Target, a PDZ domain-containing protein from Clupeocephala: MVSPLRKFYFSLCYPDLGLPATNQNWPEAFGFRLGGTGPSYILSVVEGSSAYLAGLQPGDQVVDIEGQDVTNLSTPALIALAQTLKTVPPSIGVVSRIEQVS

Starting antibody Fv, with heavy (HC) and light (LC) chains each numbered sequentially: VH: EVQLVESGGGLVQPGGSLRLSCAASGFTFSHYDMNWVRQAPGKGLEWVGEIARIGSTTTTHYAESVKGRFTISRDDSKNSLYLQMNSLKTEDTAVYYCARDNMDLNSVRPKITSESPWGQGTTVTVSS VL: DIVMTQTPLSLSVTPGQPASISCKSSQSVLRGPLQTMLNWVLQKPGQSPQRLIYEASNRSSGVPDRFSGSGSGTDFTLKISRVEAEDVGVYYCMQDLVLWTFGQGTKLEIK

Folding the sequences together gives this model.
Amino acid sequence: MVSPLRKFYFSLCYPDLGLPATNQNWPEAFGFRLGGTGPSYILSVVEGSSAYLAGLQPGDQVVDIEGQDVTNLSTPALIALAQTLKTVPPSIGVVSRIEQVS
Amino acid sequence: EVQLVESGGGLVQPGGSLRLSCAASGFTFSHYDMNWVRQAPGKGLEWVGEIARIGSTTTTHYAESVKGRFTISRDDSKNSLYLQMNSLKTEDTAVYYCARDNMDLNSVRPKITSESPWGQGTTVTVSS
Amino acid sequence: DIVMTQTPLSLSVTPGQPASISCKSSQSVLRGPLQTMLNWVLQKPGQSPQRLIYEASNRSSGVPDRFSGSGSGTDFTLKISRVEAEDVGVYYCMQDLVLWTFGQGTKLEIK
């Protein structure tokens, strides 16, 4: 059976990790990389990073940042938007498929 | 006050149809995915199905025991959730609850809520 | 489907004594290392279900602190530190990672 799509929203704020004070190096400074040209998806997640602890997974499609719908933005436009945001790190919303065993 | 109120239950013969409603109040209905859950007499809770927003589309999913016979719909302008039940069987006899998901999907800042309201239930009896 | 298995299915407790209910899932219900999609739901006699615990260990609003949830991955526990008469009912674990599935329920009675 094909698993249904699920929405998830994440705060990536994990102060014990010594996170950057700005979003200038988002997303890599928070432990993930984006793929696609629009819509954007999570290409990779660094183990132990704030992205990893939050539960971001490769293949997740990014649909929201700080309450803004970003489904129709190119990946460069999404990165530029994120780097202007005041909340550090910005919260993100994704759409995922969760695989079921058997 | 957050409330869900089910209605439309009753006695129906096998093979019959019935439509349940769930009226929502006290919260922004369109911000939440919704579920139907049932409980047969003396039995546990059984998930029936969901209606969920995925991106810009609305998607439904159903338990295998009701797939093809039950249809979930919603009308956000009326703050209402519906369950259309067709080809009813005696094993569909249960109290039917509507239940709200705990994720507020508002366009400004989606968040998990600590409340997960359930309605009081409406009884469906399928019997000759 | 993710299958949720509860033990025991019935529990009789003297008031003031602790109670513990186990729930096992057929696969991990982790969304991430810190986010577990596991819930505990109570149905008191003659009432609608109500959520007690979400994300494995967070108490819903108004739930007394004698209720605590714990566990990881596939093994979860609900504990009541001191059972009171008002705690009678059926307790369900429920996962909401992939749709919803419920355990069989554990009926708690006062002895």
């Amino acid at each position: 059976m094909v698993s249904p799509l699920r929405k998830f929203y994440f705060s990536l704020c994990y102060p014990d990790l010594g996170l950057p004070a700005t979003n200038q190096n988002w997303p890599e400074a928070f432990g993930f990389r984006l793929g696609g040209t629009g819509p954007s998806y999570i290409l990779s997640v660094v183990e132990g990073s704030s992205a990893y602890l939050a539960g971001l997974q490769p293949g997740d499609q990014v649909v929201d940042i700080e309450g803004q719908d970003v489904t129709n933005l190119s990946t460069p436009a999404l990165i530029a938007l994120a780097q202007t945001l005041k909340t550090v790190p910005p919260s993100i919303g994704v759409v995922s498929r969760i695989e079921q065993v058997s | 006050e957050v409330q869900l109120v089910e209605s439309g239950g009753g006695l129906v013969q096998p093979g019959g149809s019935l439509r349940l409603s769930c009226a929502a109040s006290g919260f922004t209905f369109s911000h939440y995915d919704m579920n139907w859950v049932r409980q047969a007499p003396g039995k546990g809770l059984e998930w029936v199905g969901e209606i969920a927003r995925i991106g810009s589309t609305t998607t439904t999913h159903y338990a295998e025991s009701v797939k093809g016979r039950f249809t979930i719909s919603r009308d956000d302008s009326k703050n209402s959730l519906y369950l259309q039940m067709n080809s009813l069987k005696t094993e569909d006899t249960a109290v039917y609850y509507c239940a709200r998901d705990n994720m507020d999907l508002n366009s400004v800042r989606p968040k998990i809520t600590s409340e997960s309201p359930w309605g009081q239930g409406t009884t469906v009896t399928v019997s000759s | 489907d993710i299958v949720m298995t509860q033990t025991p299915l019935s529990l009789s407790v003297t008031p003031g004594q602790p109670a513990s209910i186990s729930c096992k899932s057929s696969q991990s219900v982790l969304r991430g290392p810190l986010q577990t999609m596991l819930n505990w739901v109570l149905q008191k006699p003659g009432q609608s279900p109500q959520r007690l615990i979400y994300e494995a260990s967070n108490r819903s609003s108004g739930v007394p602190d004698r209720f605590s949830g714990s566990g990881s991955g596939t093994d979860f526990t609900l504990k009541i530190s001191r059972v009171e008469a008002e705690d009678v009912g059926v307790y369900y674990c429920m996962q909401d990672l992939v749709l919803w599935t419920f355990g069989q329920g554990t009926k708690l009675e006062i002895k």

Nothing here is measured in a lab: the structures are predicted, and each outcome is judged from the computed interface.

## LC L34R

The first mutant puts arginine at LC L34, a CDR-L1 residue that rests against target Y14 and L53. It ranks about level with the starting design, which remains the template. Arginine keeps the Y14 contact but loses L53, suggesting that the latter matters little.

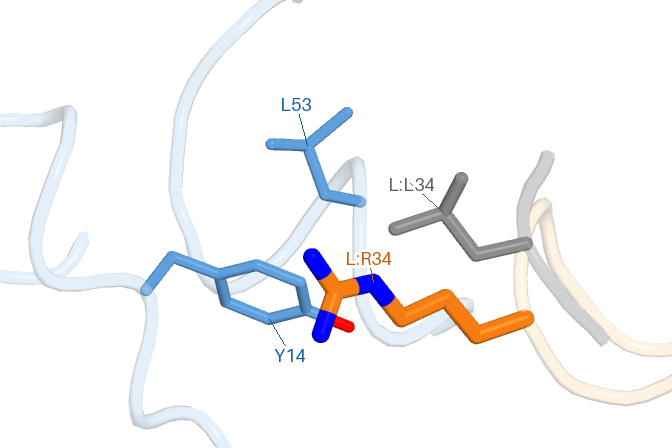
LC L34R beside target Y14 and L53, with the old side chain in gray, the new one in orange and target residues in blue. Here and below, any dashes link polar atoms that lie close in one sampled model; the description keeps to bonds found in a majority of the models.

## LC P33Y

LC P33 lies against Y52 and L53 on a target helix. Swapping it for tyrosine is expected to reduce affinity. No reliable pose emerges, but the compact proline may fit the helix, or shape CDR-L1, in a way the bulkier tyrosine cannot.

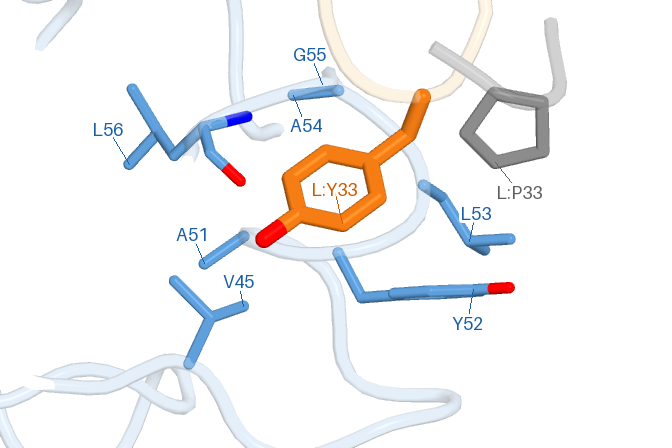
LC P33Y laid onto the template's pose, near target Y52 and L53.

## LC R31S

LC R31 lies against target F8 and F10, forms a salt bridge with D60, and hydrogen-bonds to S96 and, through backbone, Q57. The serine mutant is a far poorer predicted binder and cannot be placed with confidence. Serine is probably too short to cover the rings, and it has no charge to offer D60.

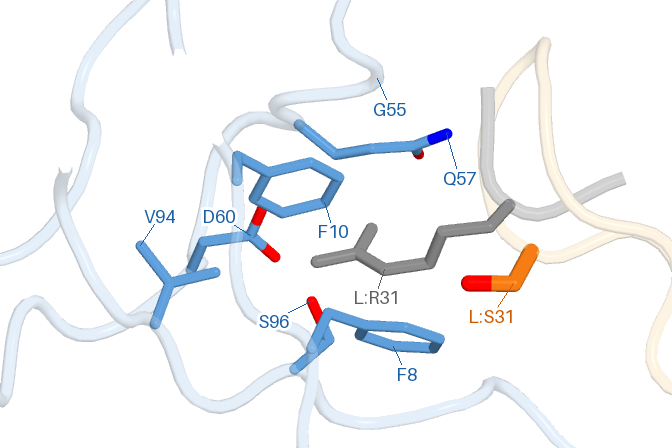
LC R31S among target F8, F10, Q57, D60 and S96.

## LC Q35M

LC Q35 only grazes target F10 and A54. With methionine here the ranking hardly moves, and the swap is not kept. The more hydrophobic side chain does settle against F10, to no evident benefit.

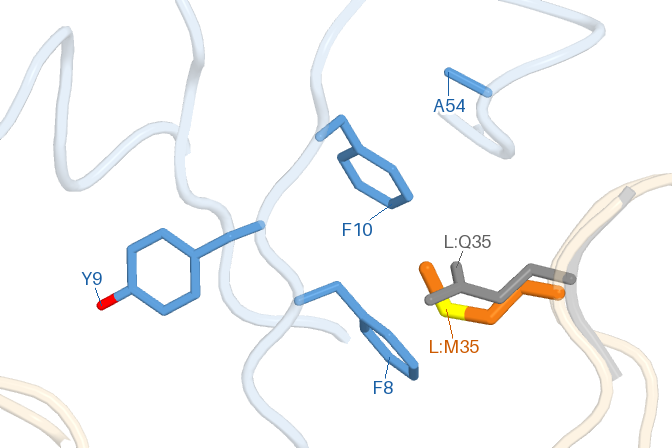
LC Q35M near target F10 and A54.

## HC R53K

HC R53, in CDR-H2, makes a backbone hydrogen bond to target K7. Lysine is expected to leave affinity about the same, so the template stands. The bond persists, as is reasonable for an interaction made by the main chain.

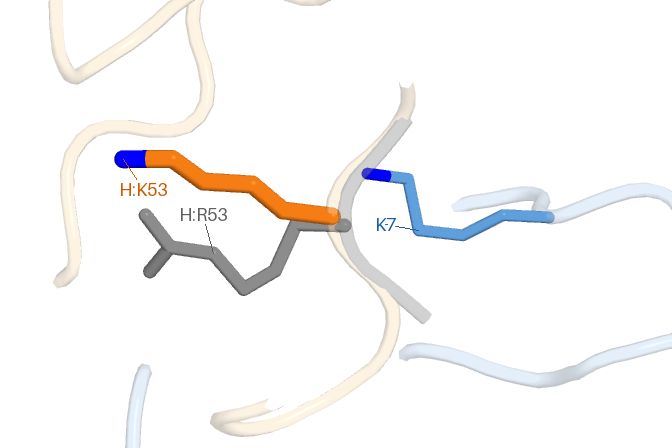
HC R53K beside target K7, with the template laid onto the mutant's pose.

## HC A52M

HC A52, also in CDR-H2, has no consistent contact with the target. The methionine mutant is a better predicted binder and becomes the template. M52 reaches L5 and K7 on a target strand. HC H61 now touches L5 and hydrogen-bonds to its backbone, while LC D96 gains a salt bridge with target R6. The longer nonpolar side chain likely fills a gap and helps seat the binder along this strand.

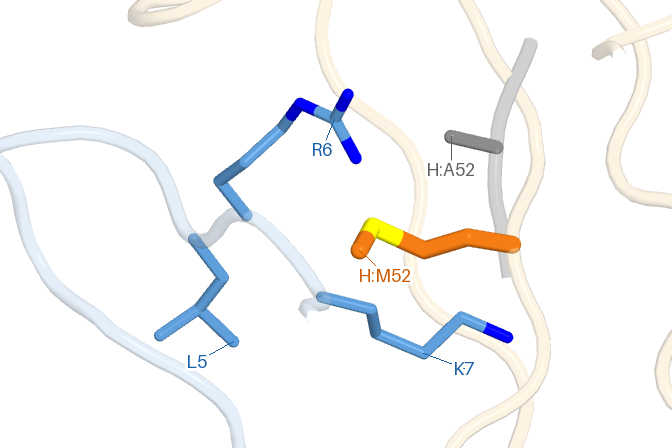
HC A52M with target L5, R6 and K7.

## HC I54D

In the new template, HC I54 sits among target L5, K7, V63 and V95. Aspartate here ranks far worse and yields no dependable pose. Burying a carboxylate in this largely hydrophobic patch is probably costly, even with K7 nearby.

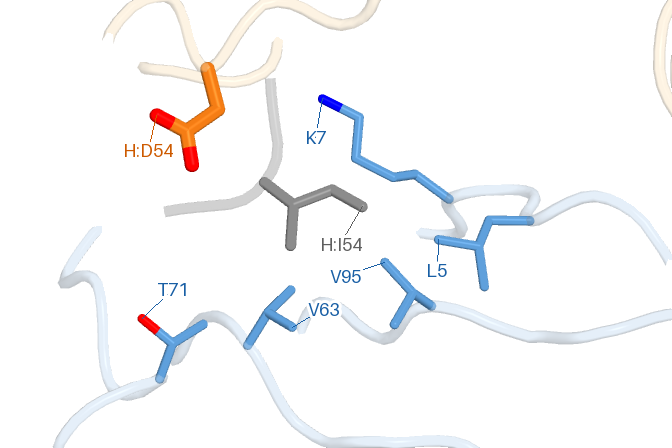
HC I54D laid onto the template's pose, among target L5, K7, V63 and V95.

## LC L30N

This swap puts asparagine at LC L30, which makes no lasting target contact. Predicted binding is essentially unchanged, and leucine stays. Asparagine does not engage the target either, which may explain the indifference.

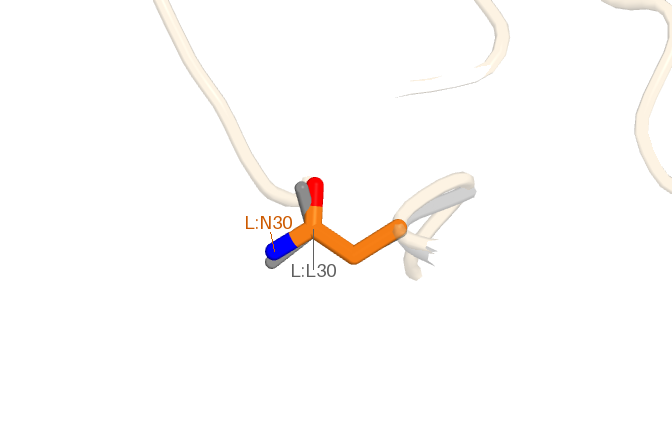
LC L30N, with no target residue close enough to draw.

## HC G55T

HC G55 lightly brushes target loop residues D69 and T71. The threonine mutant ranks alongside the template and is not carried forward. It meets V63 and T71, but HC M52 loses target L5, HC H61 loses its hydrogen bond there, and LC M37 leaves target F8. The gains and losses may cancel.

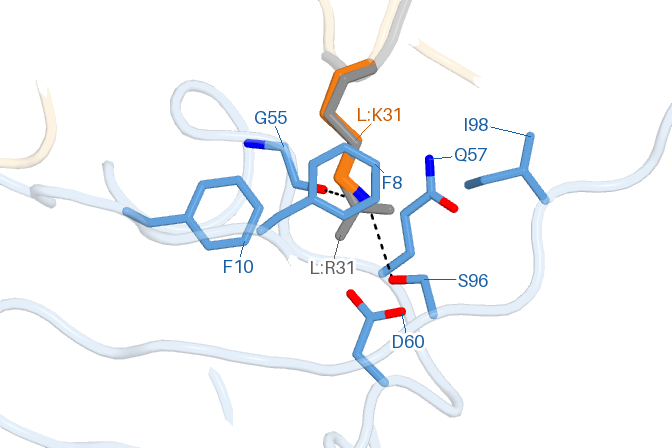
HC G55T near target V63, D69 and T71.

## LC R31K

Lysine replaces LC R31, which in this template adds a hydrogen bond to the target G55 backbone to its earlier contacts. The swap is expected to reduce affinity. Lysine holds on to F8, F10, Q57, D60 and S96, and LC L34 picks up target L53, but the G55 bond is gone. Positive charge alone seems insufficient: arginine's branched tip can serve more partners at once.

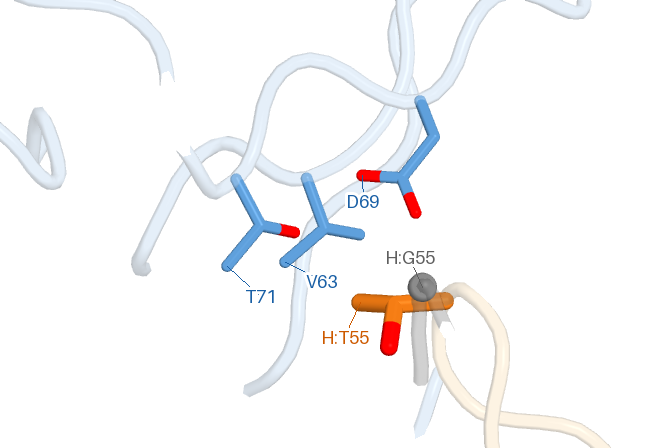
LC R31K among target F8, F10, G55, D60 and S96.

## LC R31N

Asparagine is tried at LC R31, in place of the side chain spanning target F8, F10 and D60. This mutant ranks far worse, and its placement is uncertain. A short, neutral amide presumably supplies neither the reach nor the salt bridge.

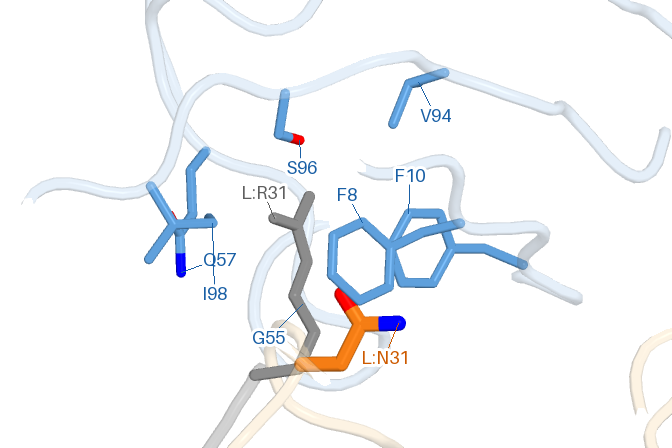
LC R31N laid onto the template's pose, near target F8, F10, Q57 and S96.

## HC M52E

HC M52 leans on target L5 and K7. Glutamate in its place makes a poorer predicted binder. E52 only skims L5 and R6, and HC H61 loses its hold on target P4 and L5. New contacts, a salt bridge from HC E50 to target R6 and LC L34 against target L53, do not compensate. The site appears to favor nonpolar packing over an acid, despite the basic residues nearby.

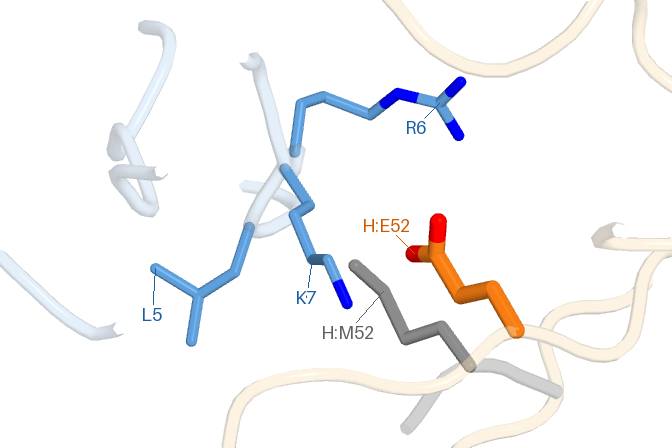
HC M52E beside target L5, R6 and K7.

## HC I54W

Tryptophan replaces HC I54 against target L5, K7, V63 and V95. Little change in affinity is predicted, and the template keeps isoleucine. The ring retains L5, V63 and V95 and trades K7 for T71. Set against the aspartate result, this suggests that hydrophobic character matters more here than exact shape.

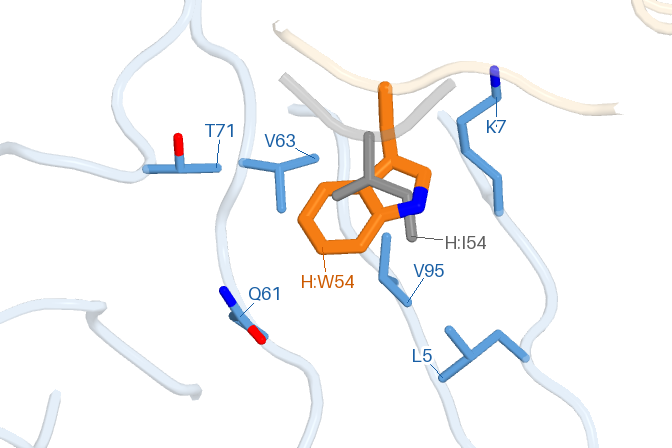
HC I54W among target L5, K7, V63, T71 and V95.

## LC R31Q

This mutant has glutamine for LC R31, the partner of target F8, F10, G55, Q57, D60 and S96. It is expected to reduce affinity sharply, and no trustworthy pose results. Although longer than asparagine, glutamine is also neutral, which points to a need for positive charge along with reach.

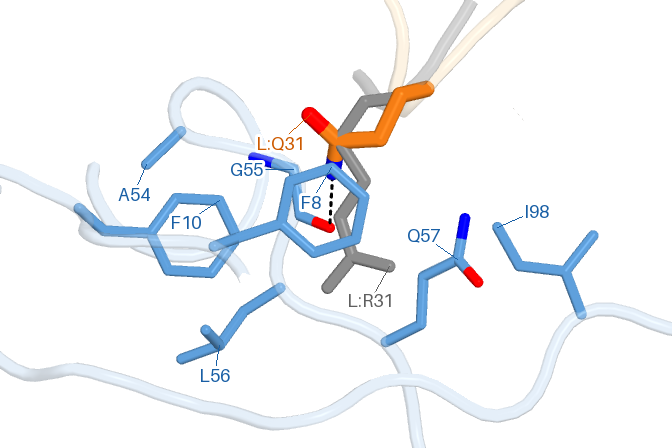
LC R31Q near target F8, F10, G55 and Q57.

## LC M37Y

LC M37, in CDR-L1, touches F8 on a target strand. With tyrosine here the mutant ranks far better and becomes the template. Y37 still meets F8, LC L34 gains target L53, and LC L97 forms a backbone hydrogen bond to target R6. Lost are the backbone bond from LC R31 to target Q57 and the salt bridge from LC D96 to R6. A broad aromatic ring plausibly fits F8 better than flexible methionine does.

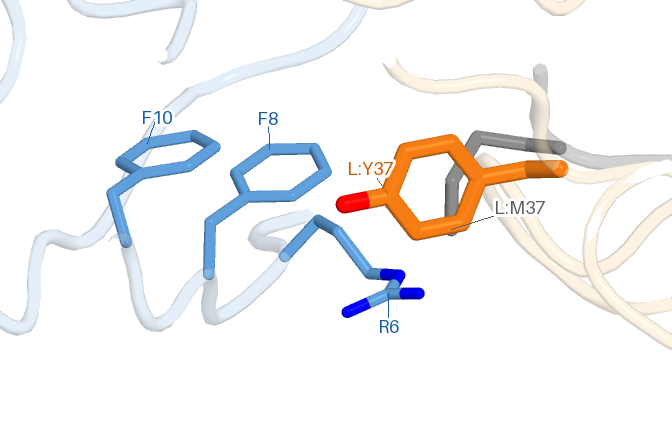
LC M37Y with target R6, F8 and F10.

## LC Y37V

Valine takes the place of LC Y37, which rests on target F8. The result is a poorer predicted binder. Valine scarcely reaches R6 and F8, although the LC R31 bond to target Q57 and the LC D96 salt bridge to R6 both return. Covering F8 seems to count for more than those polar links.

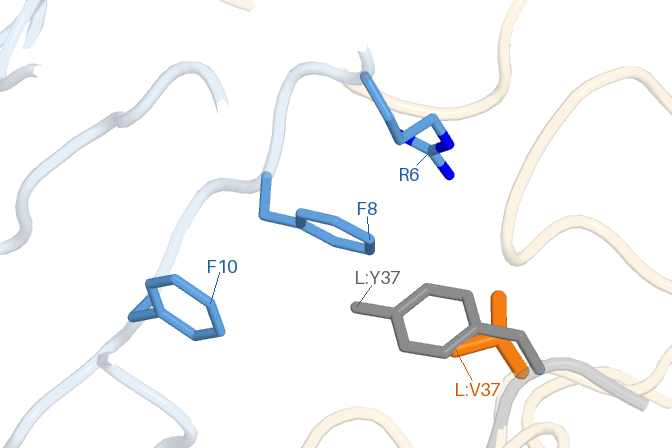
LC Y37V beside target R6, F8 and F10.

## LC Y37I

LC Y37, against target F8, is swapped for isoleucine. This mutant ranks worse, so tyrosine stays. Isoleucine loses F8 and makes only glancing contact with R6, while LC D96 regains its salt bridge. As with valine, a beta-branched hydrophobic side chain probably lacks the ring's reach and flat face.

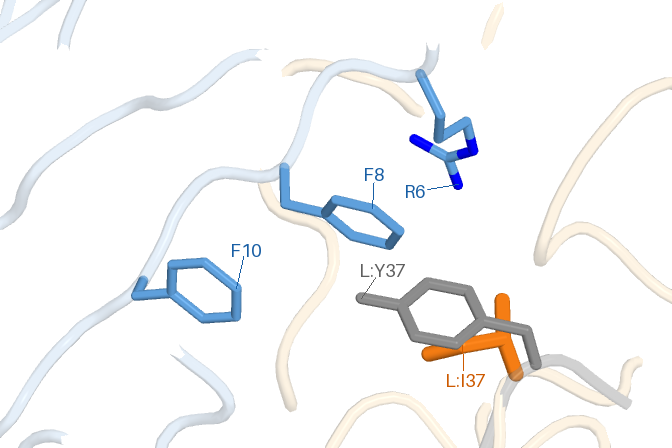
LC Y37I near target R6, F8 and F10.

## The best design and what the target wants

The best design of the series carries HC A52M/LC M37Y. It is a far better predicted binder than the start, with a confidently modelled interface.

Its sequence: VH: EVQLVESGGGLVQPGGSLRLSCAASGFTFSHYDMNWVRQAPGKGLEWVGEIMRIGSTTTTHYAESVKGRFTISRDDSKNSLYLQMNSLKTEDTAVYYCARDNMDLNSVRPKITSESPWGQGTTVTVSS VL: DIVMTQTPLSLSVTPGQPASISCKSSQSVLRGPLQTYLNWVLQKPGQSPQRLIYEASNRSSGVPDRFSGSGSGTDFTLKISRVEAEDVGVYYCMQDLVLWTFGQGTKLEIK

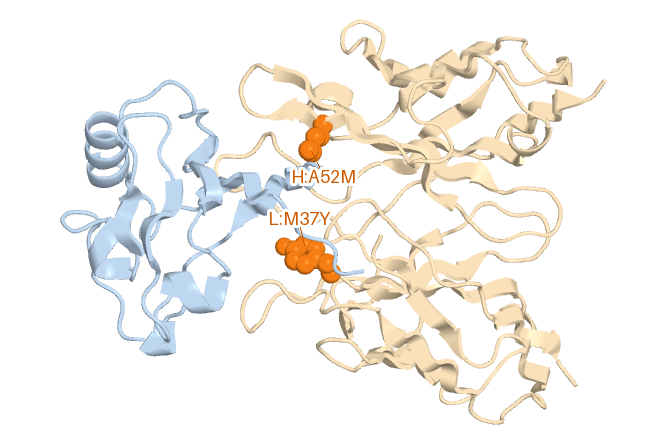
The whole final complex, with the target in pale blue, the binder in pale orange and the HC A52M/LC M37Y side chains as orange spheres.

The predictions favor a binder that covers the target strand from L5 to F10 with both chains. On the light chain, they favor arginine at LC 31, lying across target F8 and F10 while bonding to D60, S96 and the G55 backbone, and tyrosine at LC 37 against F8. Proline is preferred to tyrosine at LC 33, beside the target helix. On the heavy chain, they favor a long nonpolar residue, methionine, at HC 52 against target L5 and K7, and a hydrophobic one at HC 54, where isoleucine and tryptophan both suit the patch around target L5 and V95.

The predictions argue against acids at HC 52 and especially HC 54, valine or isoleucine at LC 37, and every replacement tried at LC 31, with the neutral ones costing more than lysine. The single swaps tried at LC 30, 34 and 35 and at HC 53 and 55 make little predicted difference, even where they add a contact.